# A nanobody against holo-[acyl-carrier-protein] synthase

The surface covered by this nanobody was mostly helical, with aromatic side chains set among charged and polar ones, and a strand and a loop at its edges. It belongs to holo-[acyl-carrier-protein] synthase from a Gammaproteobacteria bacterium. All structures and binding outcomes here were predicted by computer, and none was measured.

Target: MKILGTGIDIVEISRIAKSYERFSENFASKILHDDELIELKNSIDKVSFLAKRFAVKEAFSKALGTGIRDNVHWCKMYVRHDEKGKPILKFTDEFAQEILAEKLDVHISISDEKKYVVAQALIIEKAT

Starting nanobody: QVQLQESGGGLVQPGGSLRLSCAASGSVSSILGMGWYRQVPGKERELVATIFTDGKIEFADSARGRFTISRGNAKNTVYLQMNNLKPEDTAVYYCWSETIYFHDPETWGQGTQVTVSS

Structure prediction before any mutation:
């Protein structure tokens, strides 16, 4: 089992708040998958929701290191939670096929406090 | 990363018109807004006009009524139509963009000279 990359990102929630205030749905739609946009509409704390998704997608982009770091790919990934509440990063469409073809196994962790969100991504090679 | 390329500057007589173009390339889907700033030597850059991807437009008071900002059909190109130009409009005009990426949110073009003199 081989570690292919790691990434971490820290996001000041107030910076997300400022961008959401200024750009509203224009900002959210460039970060979120369509399913996550629906979740955002139903979220009580929209800024915290956005901060967590931004941090995770940035951490993953850093872990990948090349080629798949623009916001088009961010809109093709989303966070689900398993039955125990563990966050899982999922991919759709042609991006999901790229992840499968590269044999990537992606693990994420998200933590937050009042002012900050921290996210980590670990990318490992799937066993053949 | 976004890259910006300006064109359309030049020398024009007072009362004349110029149209500036700015083409964005690279990570263009991340752009939240594009626009124009200008700089006279020895002064700070000042806003001229901004157009956001949702269609919202902001103008400096000095540009209102004489200048128009618009986007091309592909939405990667922004135009500044400057009419009734005055000598005080002489400056270097910079294309500007803002993206979703907080660690490097702004991109600037190289600038294009506009000179208004008889």
């Amino acid at each position: 089992m081989k570690i292919l990359g790691t990434g971490i990102d820290i996001v000041e929630i107030s910076r997300i708040a400022k961008s959401y205030e200024r750009f509203s749905e224009n900002f959210a739609s460039k970060i979120l998958h369509d399913d996550e946009l629906i979740e955002l509409k139903n979220s009580i704390d929209k800024v915290s929701f956005l901060a967590k998704r931004f941090a995770v997608k940035e951490a993953f982009s850093k872990a990948l290191g090349t080629g798949i770091r623009d916001n088009v790919h961010w809109c093709k990934m989303y966070v689900r939670h398993d039955e125990k509440g563990k966050p899982i990063l999922k991919f759709t469409d042609e991006f999901a096929q790229e992840i499968l073809a590269e044999k990537l196994d992606v693990h994420i962790s998200i933590s937050d406090e009042k002012k900050y969100v921290v996210a980590q991504a670990l990318i490992i090679e799937k066993a053949t | 990363q976004v890259q910006l390329q300006e064109s359309g500057g030049g020398l024009v007589q007072p009362g004349g018109s110029l149209r500036l173009s700015c083409a964005a390339s690279g990570s263009v889907s991340s752009i939240l807004g594009m626009g124009w700033y200008r700089q006279v030597p020895g002064k700070e850059r000042e806003l001229v006009a901004t157009i956001f991807t949702d269609g919202k437009i902001e103008f400096a008071d000095s540009a209102r009524g004489r200048f128009t900002i618009s986007r091309g059909n592909a939405k990667n190109t922004v135009y500044l139509q400057m009419n009734n130009l005055k000598p005080e409009d002489t400056a270097v005009y910079y294309c500007w963009s803002e993206t979703i990426y907080f660690h490097d949110p702004e991109t600037w073009g190289q600038g294009t000279q506009v000179t208004v003199s008889s």

Residues are numbered sequentially along each chain, without an antibody numbering scheme. Every swap was made in the binder, on the best design so far.

## 1. L32Q

Binder Leu32, in CDR1, lay against the target's Phe23, Asn26, Phe27 and Lys30. Against the starting design, L32Q likely lost on binding. The mutant could not be placed reliably on the target. Glutamine is similar to leucine in size, but its polar amide was probably a poor partner for the aromatic rings.

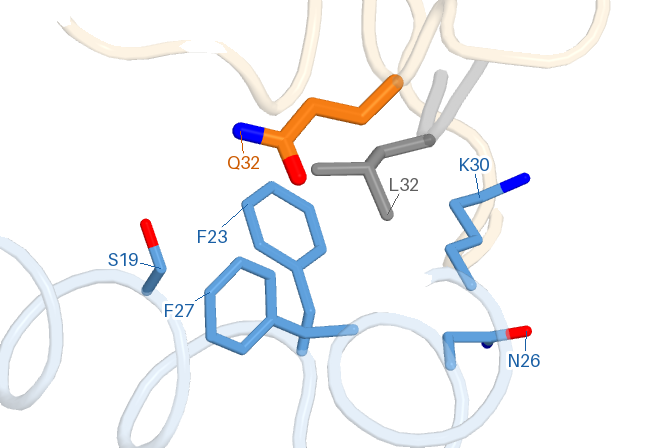
L32Q beside target Phe23, Asn26, Phe27 and Lys30, with the old side chain gray, the new one orange and target residues blue. Dashes in these pictures mark polar contacts in a single prediction; the discussion ignores those that don't recur across predictions.

## 2. F52P

Binder Phe52, in CDR2, rested against target Phe23. Grafting in F52P left the predicted grip about unchanged, and the swap was not kept. Proline only grazed Phe23, while binder Asp54 reached target Asn26 and binder Phe102 reached target Val11. Either the ring at 52 contributed little or these contacts made up for it.

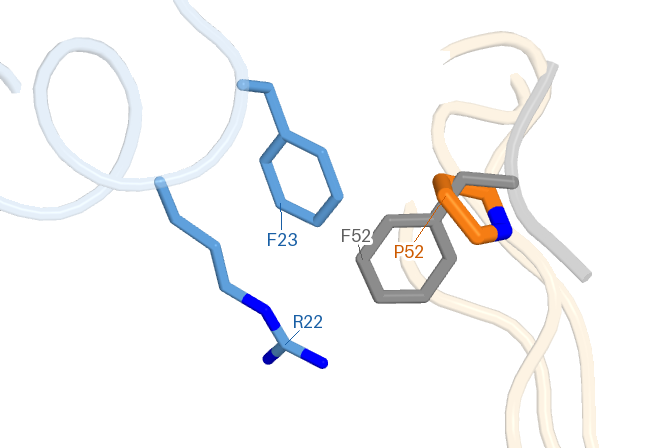
F52P with target Arg22 and Phe23.

## 3. L32R

This mutant put arginine in place of the leucine beside target Phe23 and Phe27. With L32R, predicted binding went down sharply, and no dependable binding mode emerged. Like glutamine, arginine brought a polar group to a greasy spot, and its charge may also have been repelled by target Lys30.

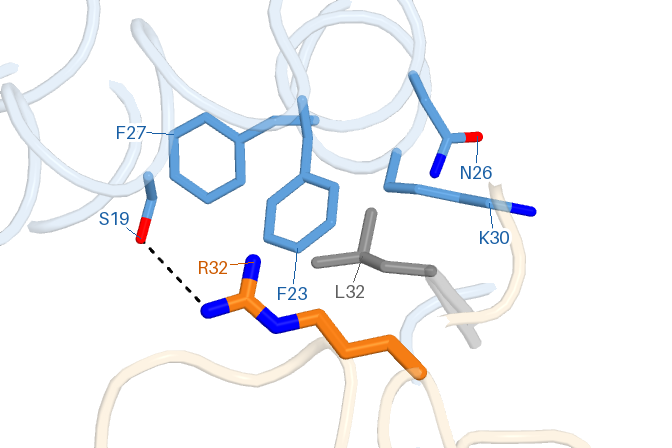
L32R among target Phe23, Asn26, Phe27 and Lys30.

## 4. L32E/Y101K/F102I

Besides Leu32, this mutant changed two CDR3 residues. Tyr101 touched target Trp74 and hydrogen-bonded to the backbone of target Asn71. Phe102 lay among the target's Arg15, Ile16, Ser19, Phe27 and Phe54, its backbone bonded to Arg15.

Against the starting design, the mutant likely lost heavily on binding, and its position on the target was uncertain. A charge at 32 was a plausible cause, given the earlier mutants, but the swaps could not be separated.

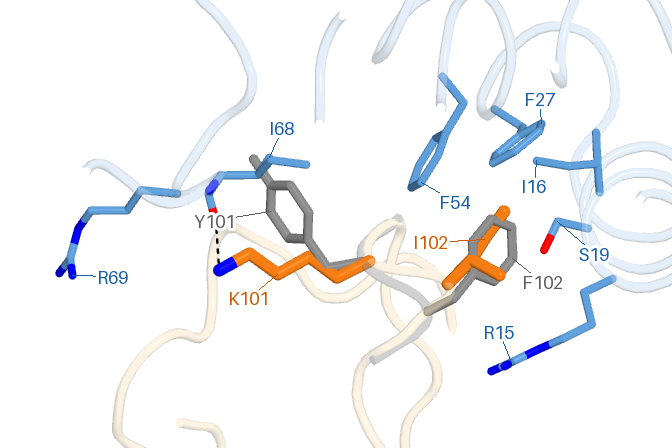
F102I and Y101K with target Arg15, Ile16, Phe27, Phe54 and Arg69.

## 5. Y101F

This swap removed the hydroxyl from Tyr101, the residue bonded to target Asn71. Grafting in Y101F left the modelled grip much as it was, so tyrosine stayed.

Phe101 lacked that bond but kept target Trp74 and added Arg69 and Asp70. Binder His103 traded its hydrogen bond to target Asp9 for one to Arg69, and binder Ile100 lost touch with Trp74. The hydroxyl appeared dispensable as long as the ring remained.

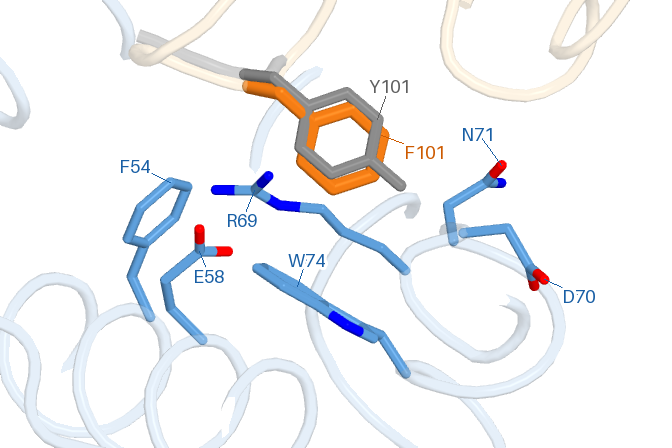
Y101F near target Arg69, Asp70, Asn71 and Trp74.

## 6. F52A/E98D/Y101T

Binder Phe52 and Glu98 both touched target Phe23, Glu98 also formed a salt bridge with target Arg22, and Tyr101 leaned on target Trp74. With all three shortened, predicted binding went down. No trustworthy complex was obtained. The combined loss of contact surface may have been responsible, though no single swap could be blamed.

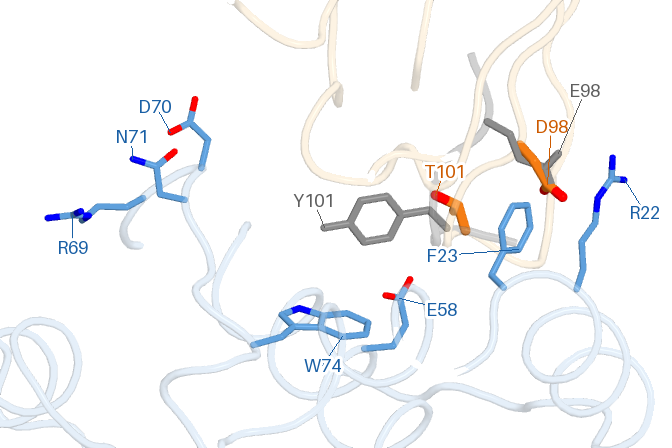
Y101T and E98D with target Arg22, Phe23, Asn71 and Trp74.

## 7. G33A/E98M

Binder Gly33, in CDR1, had no lasting target contact, while Glu98, in CDR3, met target Arg22 and Phe23. Against the starting design, G33A/E98M likely won on binding, and it became the best design so far.

Met98 gave up the salt bridge but stayed against Phe23, which Ala33 brushed. Binder Phe102 also picked up target Val11. Nonpolar surroundings may have suited Phe23 better than a carboxylate did, although neither swap was tested alone.

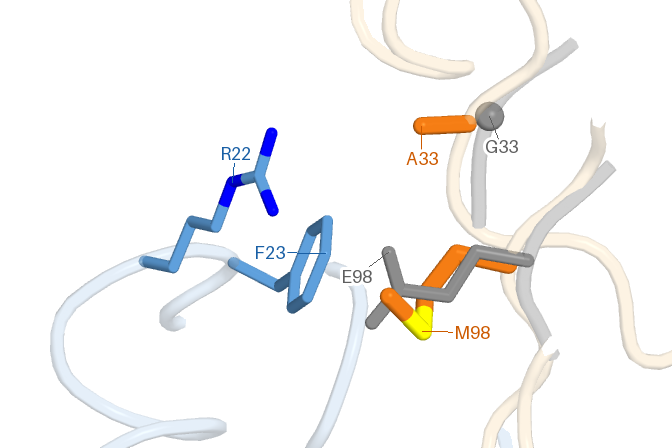
E98M and G33A beside target Arg22 and Phe23.

## 8. S30F/L32F

The backbone of binder Ser30 hydrogen-bonded to target Asn71, and Leu32 still sat by target Phe23 and Phe27. Grafting S30F/L32F onto the best design so far greatly loosened its predicted grip. The nanobody had no convincing placement. Both new rings were hydrophobic, so excess bulk in CDR1, at either position, seemed a likelier problem than polarity.

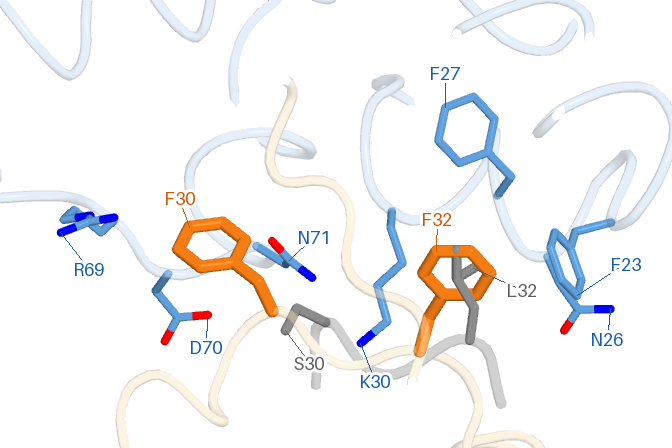
L32F and S30F with target Phe23, Phe27, Lys30 and Asn71.

## 9. F102V

Binder Phe102 now contacted the target's Val11, Arg15, Ile16 and Phe54, with a backbone hydrogen bond to Arg15. With F102V, predicted binding went up by a large margin, and the swap was carried forward.

Val102 lost Val11 and the hydrogen bond, kept Arg15, Ile16 and Phe54, and reached target Phe27. Binder Ala33 settled against target Phe23, and binder His103 against target Asp9 and Val11. The smaller, branched side chain probably fitted this hydrophobic patch better and let neighboring residues approach.

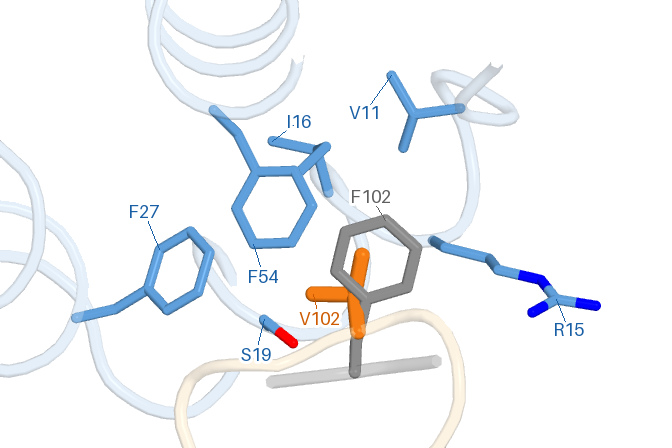
F102V among target Val11, Arg15, Ile16, Phe27 and Phe54.

## 10. F52L/I100L/H103F

Binder Phe52 touched target Arg22 and Phe23, and Ile100 the target's Phe27, Lys30, Ile31, Asn71 and Trp74. His103 hydrogen-bonded to target Asp9 and, through its backbone, to Arg15, and lay against Val11 and Phe54.

Against the best design so far, this mutant likely lost badly on binding. Its docking was too uncertain to interpret. Phenylalanine could not have replaced histidine's bond to Asp9, and leucine branches differently from isoleucine, but neither explanation was isolated.

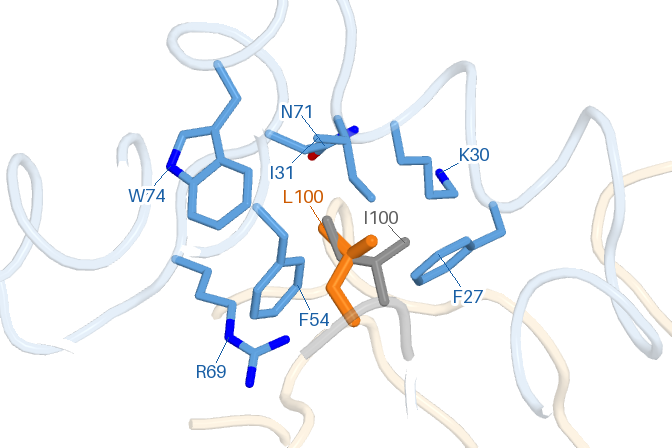
I100L with target Phe27, Lys30, Ile31, Asn71 and Trp74.

## 11. S27N/I31V/I100T

In CDR1, binder Ser27 had no persistent contact and binder Ile31 just reached target Lys30. Ile100 spanned the patch from target Phe27 to Trp74. Grafting in these swaps loosened the predicted grip.

Thr100 kept Phe27 and Lys30 and hydrogen-bonded to Asn71, but lost target Ile31 and Trp74. Binder Asn27 met target Asp70 and bonded to Asn71, while Val31 still grazed Lys30. Binder Tyr101 reached target Phe54 and Glu58. Binder Ser29 and Ser30 lost their original bonds to Asn71, though Ser29 found its backbone. The new polar contacts perhaps failed to repay the disturbed CDR1 and the less hydrophobic residue at 100.

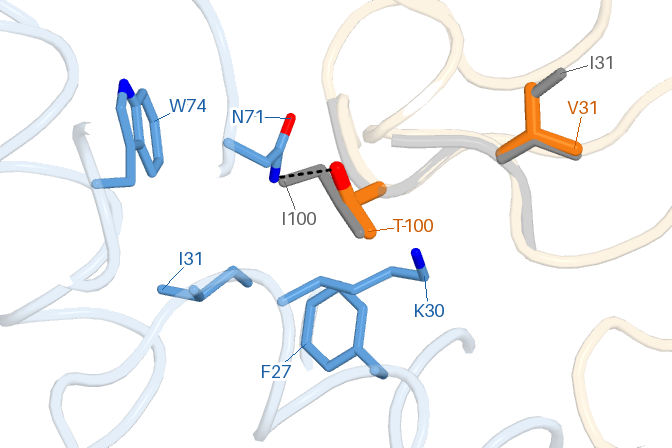
I100T and I31V with target Phe27, Lys30, Ile31, Asn71 and Trp74.

## 12. I100V/D104E

This mutant trimmed Ile100, in its patch beside target Phe27, and lengthened binder Asp104, which had no stable target contact. Predicted binding stayed roughly put, and neither swap was kept. Val100 held the target's Phe27, Lys30 and Ile31 but not Asn71 or Trp74, suggesting that those last contacts mattered less. Glu104 found no regular partner.

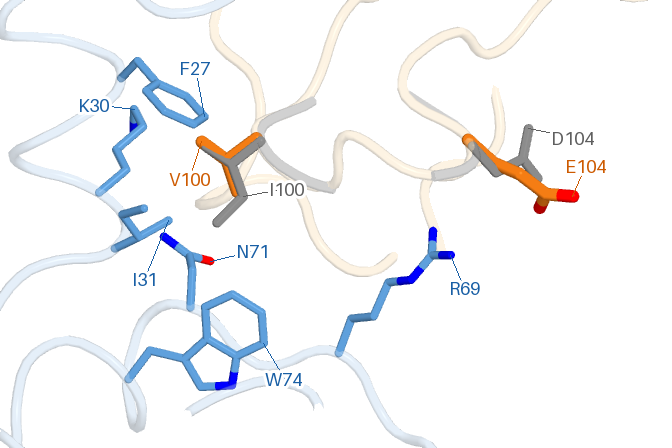
I100V and D104E with target Phe27, Lys30, Ile31 and Trp74.

## 13. D104E/E106D

Neither Asp104 nor Glu106, both in CDR3, touched the target consistently. Against the best design so far, D104E/E106D likely lost on binding. The replacements made no lasting contact either, and binder His103 gained a hydrogen bond to the backbone of target Ile10. The contacts did not explain the loss.

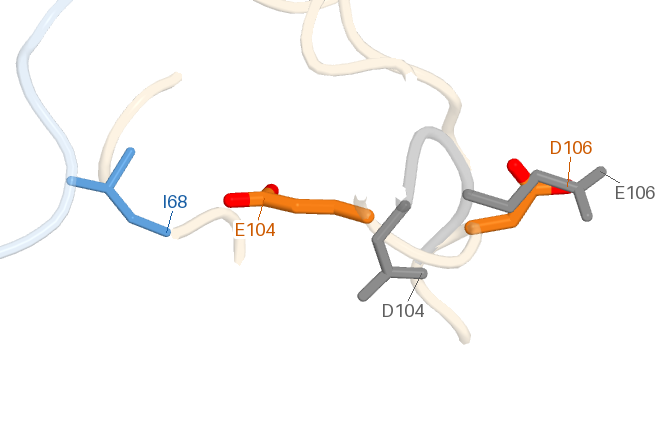
D104E and E106D with target Ile68.

## 14. I100V

Here Ile100, which reached from target Phe27 to Trp74, was shortened on its own. Grafting in I100V left the computed grip essentially unchanged, and isoleucine stayed.

Valine again kept the target's Phe27, Lys30 and Ile31, while binder Tyr101 gained contact with target Arg69 and a bond to the Asp70 backbone. A branched hydrophobic residue of either size seemed sufficient. The matching result in mutant 12 implied that D104E was near neutral, making E106D the likelier cause in mutant 13.

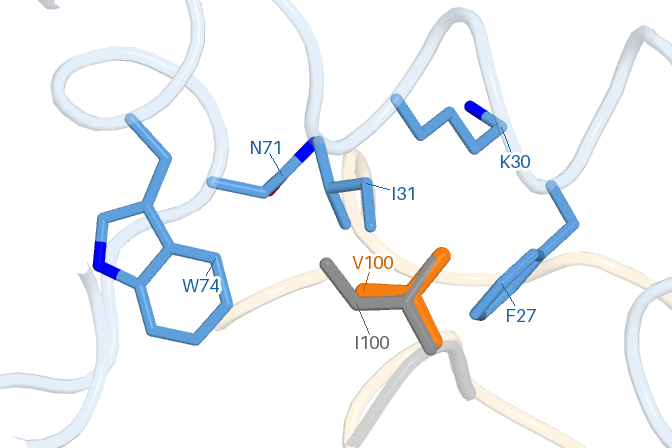
I100V beside target Phe27, Lys30, Ile31, Asn71 and Trp74.

## 15. F52Q/I57L/M98A

Binder Phe52 lay against target Arg22 and Phe23, Met98 touched Phe23, and Ile57, in CDR2, had no enduring contact. With F52Q/I57L/M98A, predicted binding went up, and all three swaps were kept.

Gln52 stayed against Phe23 and hydrogen-bonded to target Asn26 and the Arg22 backbone. Ala98 still touched Phe23, and Leu57 remained uninvolved. Binder Trp96 reached Arg22 and the Leu32 backbone bonded to Asn26, while Ser29 lost its backbone bond to target Asn71. Glutamine plausibly suited this polar rim and alanine may have made room, but the credit could not be divided.

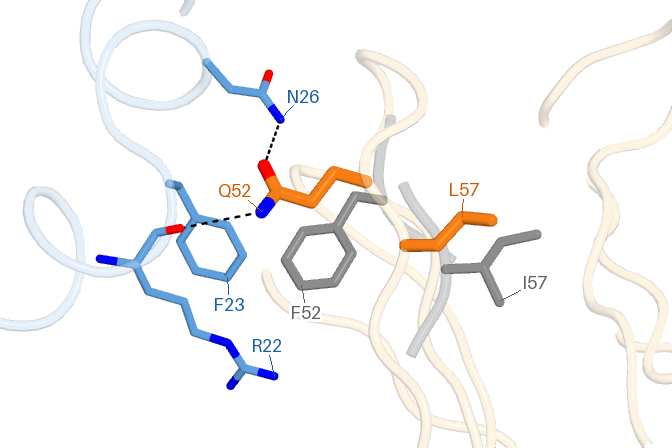
F52Q and I57L with target Arg22, Phe23 and Asn26.

## The best design

Mutant 15 was the best overall, differing from the start by G33A/F52Q/I57L/E98A/F102V. It was predicted to bind far better than the start, with a confidently modelled interface in which binder Glu58 formed a salt bridge with target Arg22.

Final nanobody: QVQLQESGGGLVQPGGSLRLSCAASGSVSSILAMGWYRQVPGKERELVATIQTDGKLEFADSARGRFTISRGNAKNTVYLQMNNLKPEDTAVYYCWSATIYVHDPETWGQGTQVTVSS

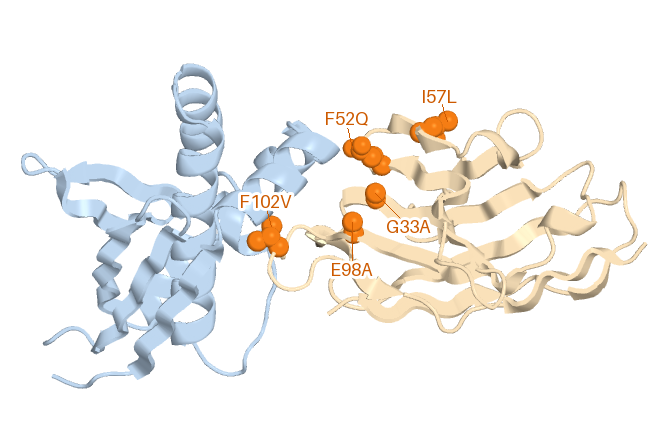
The final complex, with the target pale blue, the binder pale orange and side chains that differ from the start as orange spheres.

## What the target wanted

The predictions favored modestly sized hydrophobic side chains against the target's aromatic residues. These were leucine at binder position 32, beside Phe23 and Phe27, isoleucine or valine at 100, and valine at 102, against Ile16, Phe27 and Phe54. F102V was the only swap shown to help on its own. Either tyrosine or phenylalanine served at 101, by target Trp74, and nonpolar residues at 33 and 98, by target Phe23, accompanied predicted gains.

Polar groups were favored around the rim: binder Ser29 and Ser30 at target Asn71, Gln52 and Thr53 at target Asn26, and His103 at target Asp9. The original salt bridge from position 98 was expendable.

The predictions argued most clearly against polar or charged residues at 32. Added bulk in CDR1, loss of the ring at 101, leucine or threonine at 100, phenylalanine at 103 and aspartate at 106 were also suspect, though each appeared only alongside other swaps.